# Mutating a nanobody against methylated-DNA--[protein]-cysteine S-methyltransferase

The target is methylated-DNA--[protein]-cysteine S-methyltransferase, a DNA repair protein that removes alkyl groups from guanine. The site is a partly hydrophobic helical surface, bordered by basic residues, loops and the end of the target chain.

Target sequence: MNNKYKNLKKRSNKQNSKVIGLISRFLNGEEIKFDLNILDFQNCSKFQKRVLIVESMIPRGKVNTYKLLAQNIGSPNASRAVGNALAKNPFPIIIPCHRVIKSNFQIGNYQGGSVMKRKLLESEGVQFKENDMVDPKHLWA

Starting nanobody (VHH): EVQLVESGGGLVQTGDSLRLSCAASGSTSGISISAWFRQAPGKQRELVARVLRSGSTGYADFAKVRFTISRDTAKQTVYLQMSSLRPEDTAVYYCAVLVKDLLYWGQGTQVTVSS

Predicted complex (target, then binder):
């Protein structure tokens, strides 16, 4: 178990084991929906928390863009700041920041690397066109 | 502070329709997102639908044909119109609203769909 899960709220060992098990099943390609109430946002800025909460609503198999997410949180000119908030996401997998891509449908950067981002999207059924472009049919506005 | 009260749940039969209502009170002018979630016994809470201040809607795949989210801003109420209900739609349905970085929840309303 690595540092990316250190921000789980203090809970019983049984509750933490459930979450770790759900993460393992997610990484094996299973459709898993995480309960955000288990997360400790105390080290997130209010802006980052808002970005993470809204981003968490993107369904499996769908994508959004940094620009649209900025609009959805009410800060339409903040797409760069949204990208920075997602790059520093302390809850990877549980909050699926891999589902946010560039407005030109290129996948962009990911804290686990662009190869991992593509693999995560493909495991969710996201299809790609030429030049690493996500098929626009997967857009969830 | 925002308080949310869901209503409209109940026991219905397969194929029936229901409309859930979520009345918001308190400091409602700051609501940027209104949403419906559901949680079936033994399962994780999942998004059903959400509506933005702009009016733009988003749905989970299971909901996008059979369910419609809407909002009446004059009444500060968000609705979930559910049609063609199935036993797998049985769950507690929760209203949620986002104000800045705070997600407020209602207490939930039970929907039970019998065969």
């Amino acid at each position: 178990m690595n540092n990316k899960y250190k921000n789980l709220k203090k809970r019983s060992n049984k509750q933490n084991s459930k979450v770790i098990g759900l993460i393992s099943r997610f990484l094996n390609g299973e459709e898993i929906k995480f309960d955000l109430n288990i997360l400790d946002f105390q080290n997130c800025s209010k802006f980052q928390k808002r970005v993470l909460i809204v981003e968490s609503m993107i369904p499996r198999g769908k994508v959004n863009t940094y620009k649209l997410l900025a609009q959805n949180i009410g800060s339409p000119n903040a797409s760069r700041a949204v990208g920075n908030a997602l790059a520093k996401n302390p809850f990877p997998i549980i909050i699926p920041c891999h589902r946010v891509i560039k407005s030109n449908f290129q996948i962009g950067n990911y804290q686990g690397g662009s190869v991992m981002k593509r693999k995560l999207l493909e495991s969710e059924g996201v299809q790609f066109k030429e030049n690493d472009m996500v098929d626009p049919k997967h857009l969830w506005a | 502070e925002v308080q949310l009260v869901e209503s409209g749940g109940g026991l219905v039969q397969t194929g029936d329709s229901l409309r859930l209502s979520c009345a918001a009170s308190g400091s409602t002018s700051g609501i940027s997102i209104s949403a419906w979630f559901r949680q079936a016994p033994g399962k994780q809470r999942e998004l059903v639908a959400r509506v933005l201040r702009s009016g733009s809607t988003g749905y989970a795949d299971f909901a996008k044909v059979r369910f419609t989210i809407s909002r009446d801003t004059a009444k500060q109420t968000v609705y979930l119109q559910m049609s063609s209900l199935r036993p797998e739609d049985t769950a507690v349905y929760y209203c949620a609203v986002l104000v800045k970085d705070l997600l407020y929840w209602g207490q939930g309303t039970q929907v039970t769909v019998s065969s």

All structures and outcomes here are computed predictions, plausible but unverified by experiment. Residues are numbered sequentially along each chain, not by an antibody scheme.

## S56→R

Binder S56, in CDR2, only grazes the target's last residue, A141. With S56→R, predicted binding comes out much stronger than for the starting design. The arginine packs against A141, probably because its length spans a gap that serine cannot. This mutant becomes the running best.

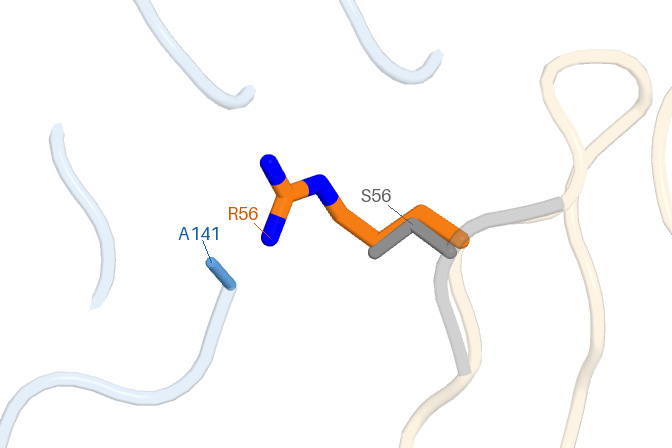
S56→R beside target A141, with the old side chain in gray, the new one in orange and target residues in blue. These views use one predicted model apiece and draw its polar contacts as dashes; a bond that most other predictions lack is treated as absent in the text.

## R50→M

Binder R50, in CDR2, rests against target W140 and hydrogen-bonds to the backbone of A141. For R50→M, the predicted call is far worse, and no reliable pose emerges. Methionine cannot donate that hydrogen bond, which may be what anchors this part of the binder. Arginine stays.

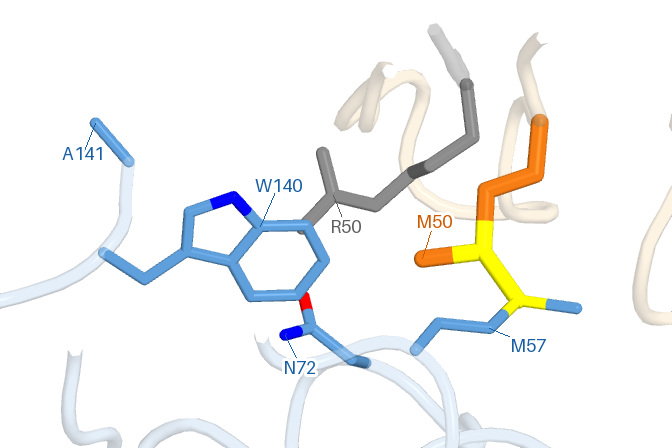
R50→M with target M57, N72, W140 and A141.

## D101→S

Binder D101, in CDR3, lies against target K46 and K49, making a backbone hydrogen bond and a salt bridge to K49. Due to D101→S, the modelled interaction is undermined. Serine still touches both lysines but loses both polar links, suggesting that this basic patch favors a negative charge. Aspartate is retained.

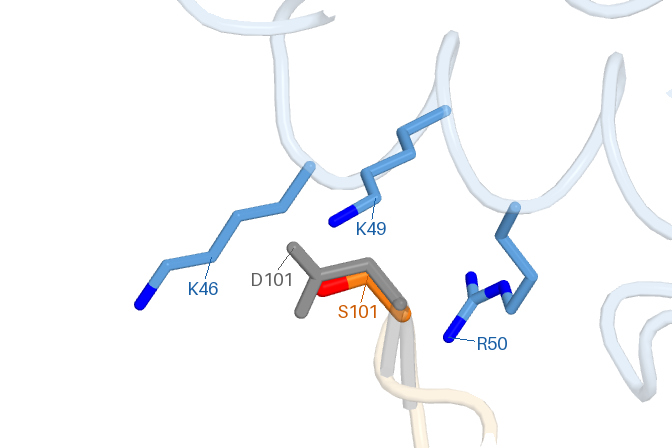
D101→S with target K46, K49 and R50.

## I33→L/K100→E

Binder I33, in CDR1, contacts target V54 and M57, while K100, in CDR3, brushes target R50. Consider I33→L/K100→E, which tends to improve predicted binding. L33 keeps the same partners, and E100 only skims target K46 and R50. Leucine may fit better, or the charge reversal may suit the basic surroundings, but the two effects cannot be separated. Both mutations are carried forward.

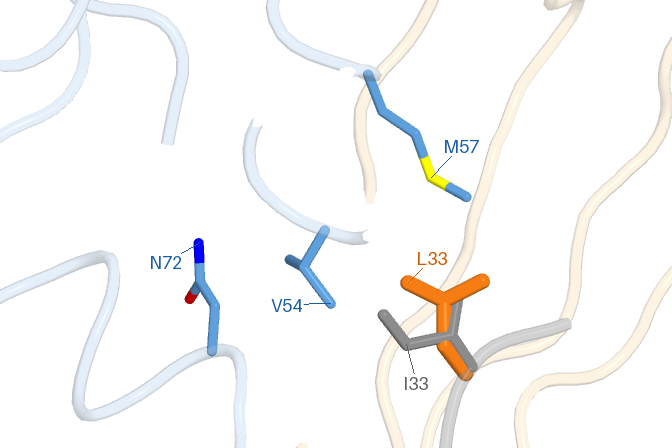
I33→L with target V54, M57 and N72.

## L52→F

Binder L52, in CDR2, sits against target N72. In terms of binding the target, L52→F is predicted to leave the binder on par with the running best. The ring keeps N72 and reaches target V54, but binder L33 loses its own contact with V54, so gain and loss may cancel. The mutation is not kept.

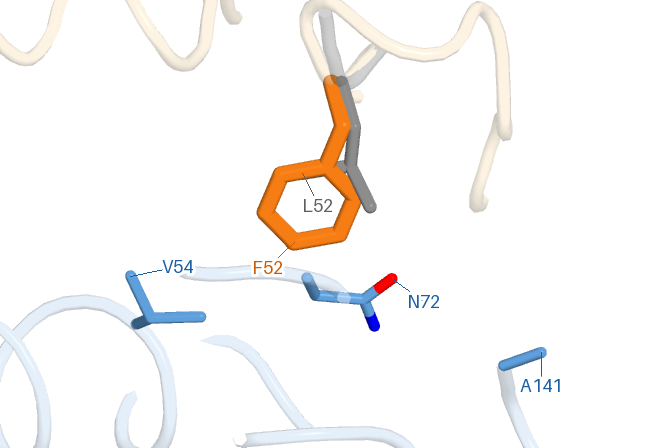
L52→F with target V54, N72 and A141.

## L33→W/L102→E

Binder L33 rests on target V54 and M57, and L102, in CDR3, has marginal contact with target K49. With L33→W/L102→E, computed binding comes out much weaker than for the running best. The mutant cannot be placed with confidence. Tryptophan may be too large for the space, although the glutamate could also contribute. Both mutations are dropped.

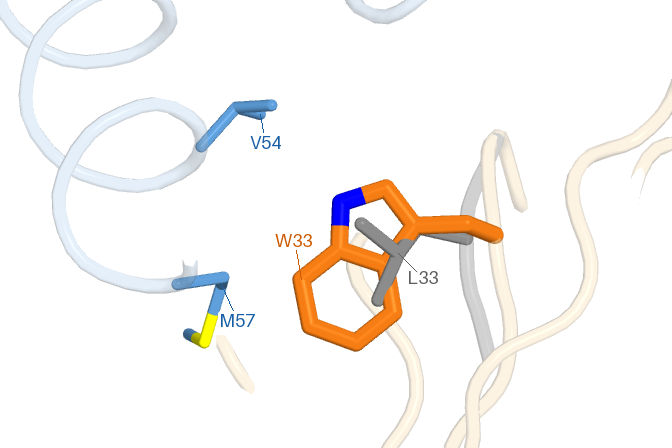
L33→W with target V54 and M57.

## L52→F/L103→F

Binder L52 contacts target N72, while L103, in CDR3, just reaches target I53. The predicted call on L52→F/L103→F is worse. F52 again takes over target V54 from binder L33, and F103 packs against target I53 and M57. Since L52→F alone is neutral, the cost probably comes from F103 or the pairing, though the added contacts do not explain it. Both leucines stay.

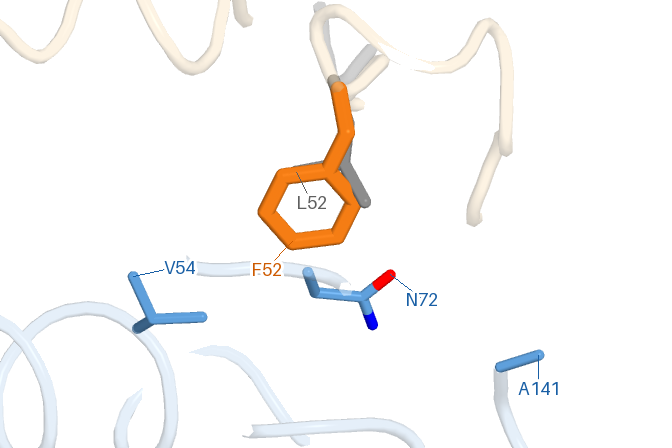
L52→F in the double mutant, with target V54, N72 and A141.

## G58→L

Binder G58, in CDR2, lies at the edge of contact with target W140. Due to G58→L, the predicted interaction is severely undermined. No dependable pose is found, perhaps because there is too little room beside W140 for a leucine. Glycine is retained.

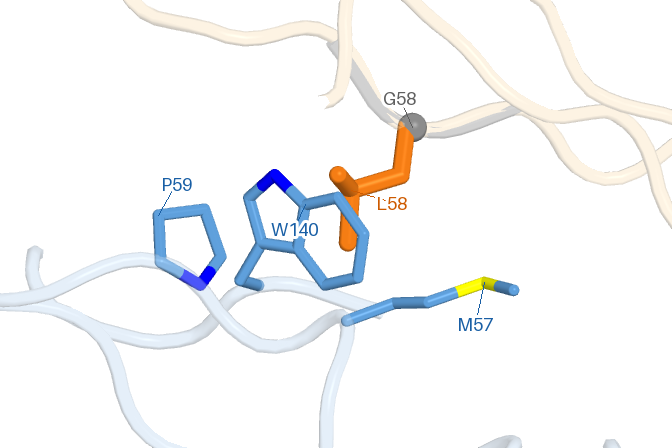
G58→L laid onto the earlier design's pose, with target M57, P59 and W140.

## L33→F

Binder L33 covers target V54 and M57. Consider L33→F, which is predicted to worsen binding greatly. Phenylalanine keeps both partners and adds target I53, so lost contacts are not the explanation. A rigid ring may fit this surface less comfortably than a smaller aliphatic chain. Leucine stays.

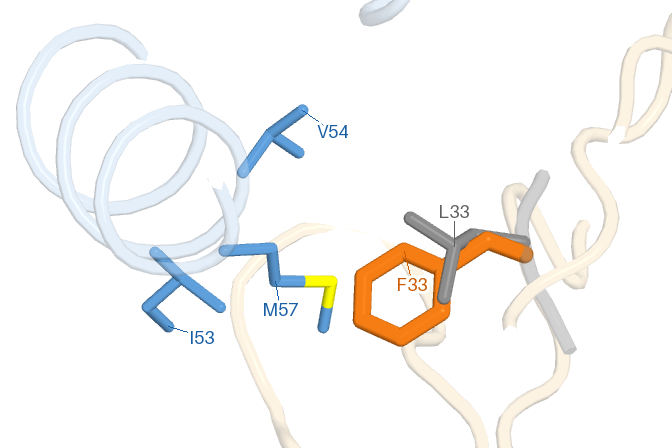
L33→F with target I53, V54 and M57.

## L52→K/R56→W

Binder L52 touches target N72, while R56 packs against target A141 and, in the running best, hydrogen-bonds to Q71. In terms of binding the target, L52→K/R56→W is expected to make the binder far inferior to the running best. Its position on the target becomes uncertain. Either the new charge at 52 or the exchange of a flexible arginine for a bulky ring could be responsible. Neither is kept.

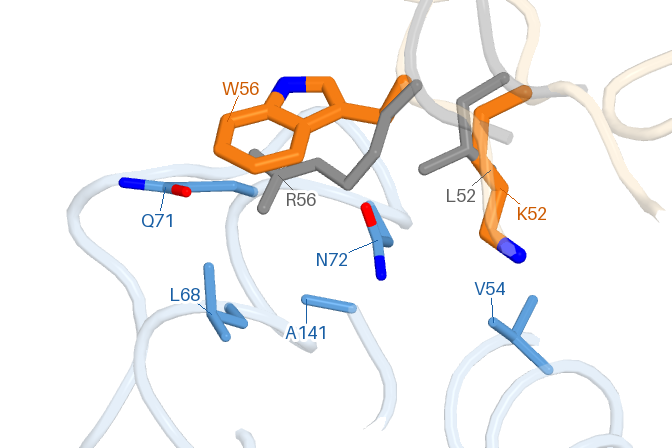
L52→K/R56→W with target V54, L68, Q71, N72 and A141.

## S32→V

Binder S32, in CDR1, has no consistent contact with the target. With S32→V, predicted binding comes out stronger than for the running best. Valine meets target I73, probably extending the hydrophobic contact made by neighboring binder L33. This mutant becomes the running best.

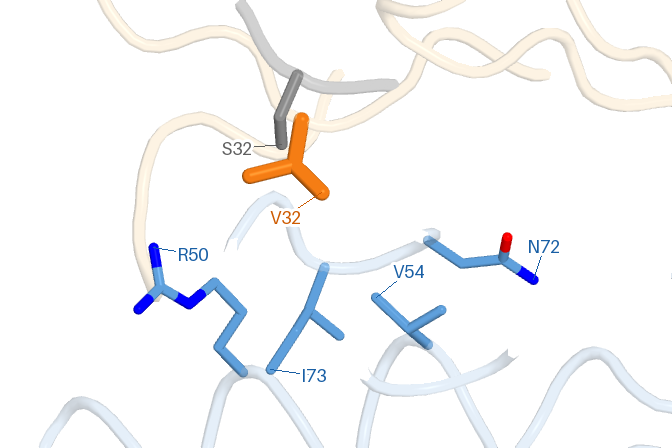
S32→V with target R50, V54, N72 and I73.

## L98→W/L103→M

Binder L98, in CDR3, packs against target I53, which L103 touches only lightly. For L98→W/L103→M, the computed call is worse. The pose shifts: W98 contacts target L36, F41 and I53, and M103 makes a backbone hydrogen bond to target N37.

Other links form, including a salt bridge from binder D101 to target K49, but binder V32, L33 and F37 lose target I73, V54 and M57, respectively. The lost hydrophobic packing may outweigh the gains. The running best is unchanged.

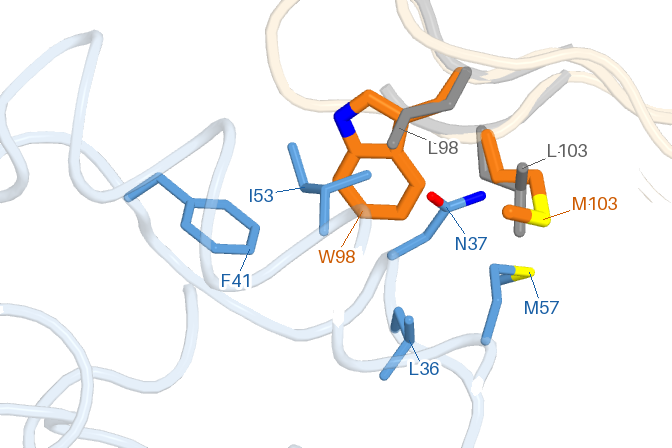
L98→W/L103→M with the old binder laid onto the new pose, showing target L36, N37, F41, I53 and M57.

## L33→I/R50→Y

Binder L33 contacts target V54 and M57. Binder R50 lies against target M57 and W140 and hydrogen-bonds to the A141 backbone. Due to L33→I/R50→Y, the modelled interaction is badly undermined, and no trustworthy pose remains. Earlier designs accommodate I33, so losing the arginine is the likelier cause, although this mutant does not isolate it. Both mutations are discarded.

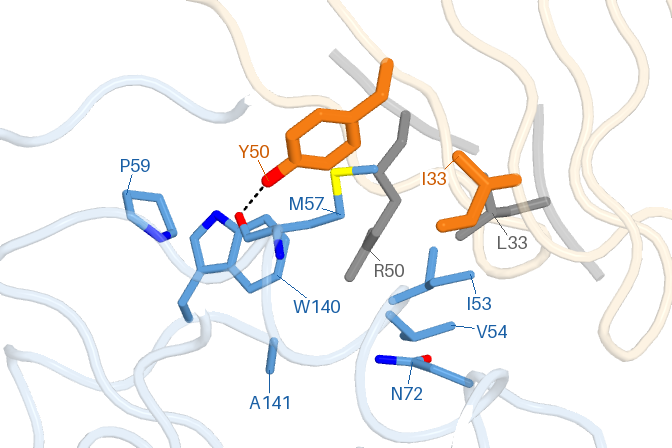
L33→I/R50→Y with target residues including V54, M57, W140 and A141.

## L98→W

Binder L98, the partner of target I53, now changes alone. Consider L98→W, which tends to worsen predicted binding. Tryptophan again reaches target L36, F41 and I53, and a few contacts form elsewhere. However, binder V32 leaves target I73, and framework E46 loses its packing and salt bridge with target K33. The large ring seems to gain local contact at the expense of the wider fit. Leucine is retained.

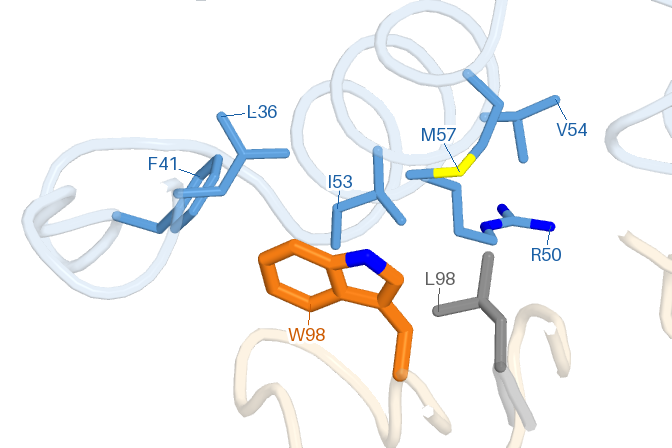
L98→W with target L36, F41, R50, I53, V54 and M57.

## G58→I

Binder G58 makes only glancing contact with target W140. In terms of predicted binding, G58→I makes the binder far inferior to the running best. Isoleucine packs against target W140 and A141, but despite some other gains, binder L33 loses target M57 and binder E46 loses target K33. As with leucine, bulk here probably keeps the binder from seating closely. Glycine stays.

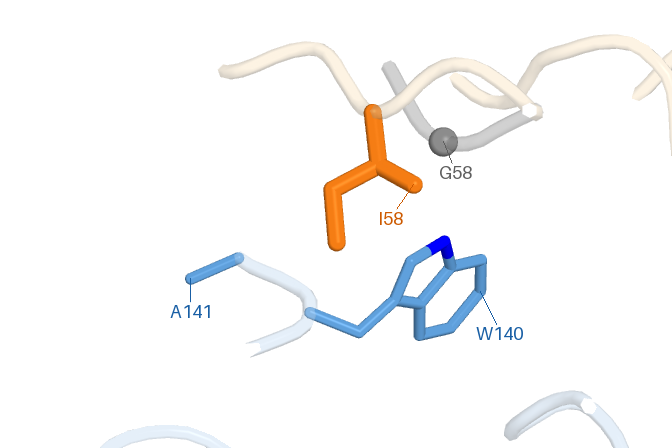
G58→I with target W140 and A141.

## L103→D

Binder L103 sits at the fringe of target I53. With L103→D, modelled binding comes out weaker than for the running best. Aspartate finds no lasting partner on the target, and a charge may be poorly suited to the edge of a hydrophobic patch. The mutation is dropped.

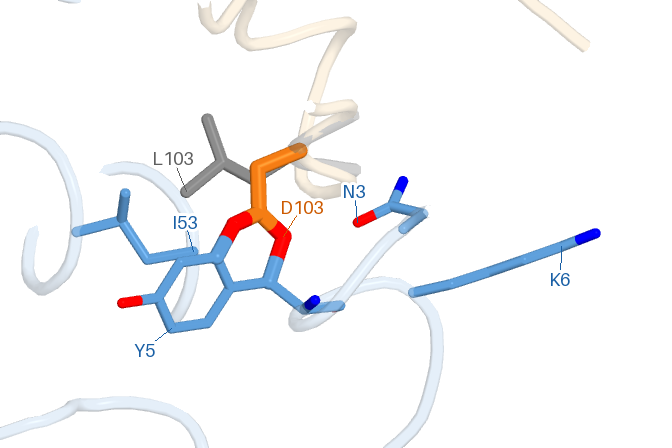
L103→D with target N3, Y5, K6 and I53.

## E100→D

Binder E100 only brushes target R50. For E100→D, the predicted call is no real difference. Aspartate forms a salt bridge with that arginine, but the cost of stripping water from both charges may offset the attraction. Glutamate stays.

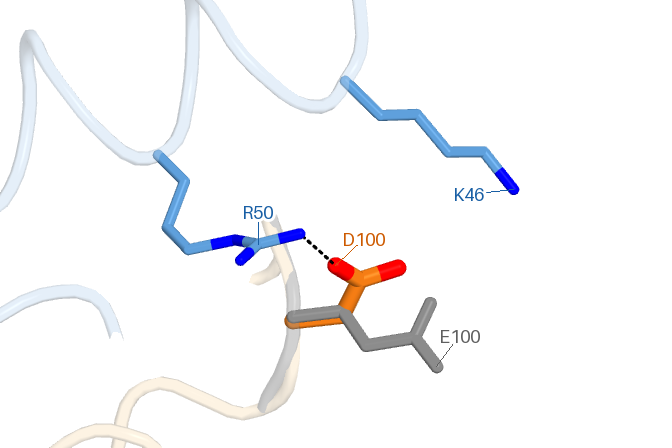
E100→D with target K46 and R50.

## L102→Y

Binder L102 scarcely meets target K49. After L102→Y, the predicted interaction is essentially undisturbed. Tyrosine makes the same faint contact, consistent with a peripheral position. The running best keeps leucine.

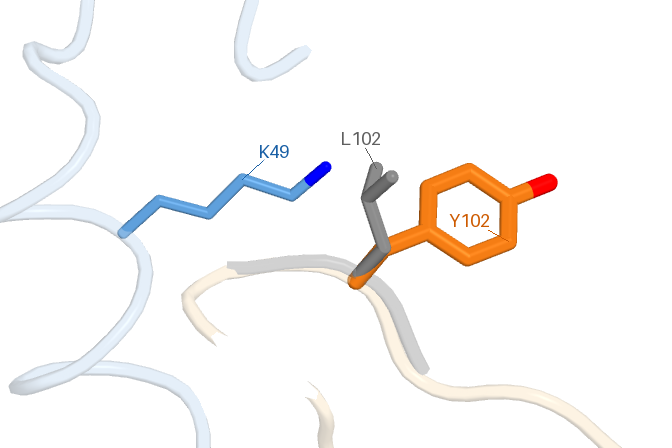
L102→Y with target K49.

## The design carrying S32→V/I33→L/S56→R/K100→E

The best design overall combines S32→V/I33→L/S56→R/K100→E. It is predicted to bind far better than the starting nanobody, and its interface is modelled with confidence.

Final sequence: EVQLVESGGGLVQTGDSLRLSCAASGSTSGIVLSAWFRQAPGKQRELVARVLRSGRTGYADFAKVRFTISRDTAKQTVYLQMSSLRPEDTAVYYCAVLVEDLLYWGQGTQVTVSS

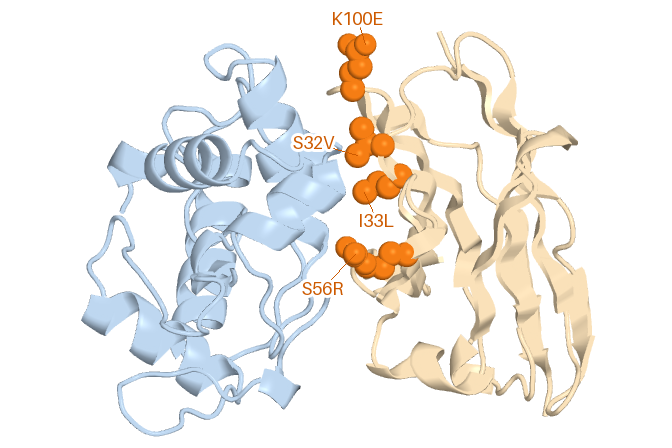
The final complex, with the target in pale blue, the binder in pale orange and side chains that differ from the start as orange spheres.

## What the target wants from a binder

Near target W140 and A141, the predictions favor long, hydrogen-bonding arginines at binder positions 50 and 56, with glycine at 58. In the final model, binder R50 bonds to the A141 backbone, while R56 packs against A141 and bonds to target N72. Binder L47 and Y59, never varied, also engage W140.

On the helices, the predictions favor modest aliphatic side chains: binder V32 on target I73, L33 on V54 and M57, L52 on N72, and L98 on I53. The basic border appears to suit acidic residues, most clearly binder D101 beside target K46 and K49. The untested framework E46 likewise pairs with target K33. Binder position 100 accepts either acid, 102 tolerates tyrosine, and 52 tolerates phenylalanine on its own.

The predictions argue against replacing binder R50, removing the charge at 101, adding bulk at 58, placing aromatic rings at 33 or 98, and putting aspartate at 103. Larger side chains often gain local contacts while displacing others, so the favored additions reach unused target surface and leave the existing fit intact.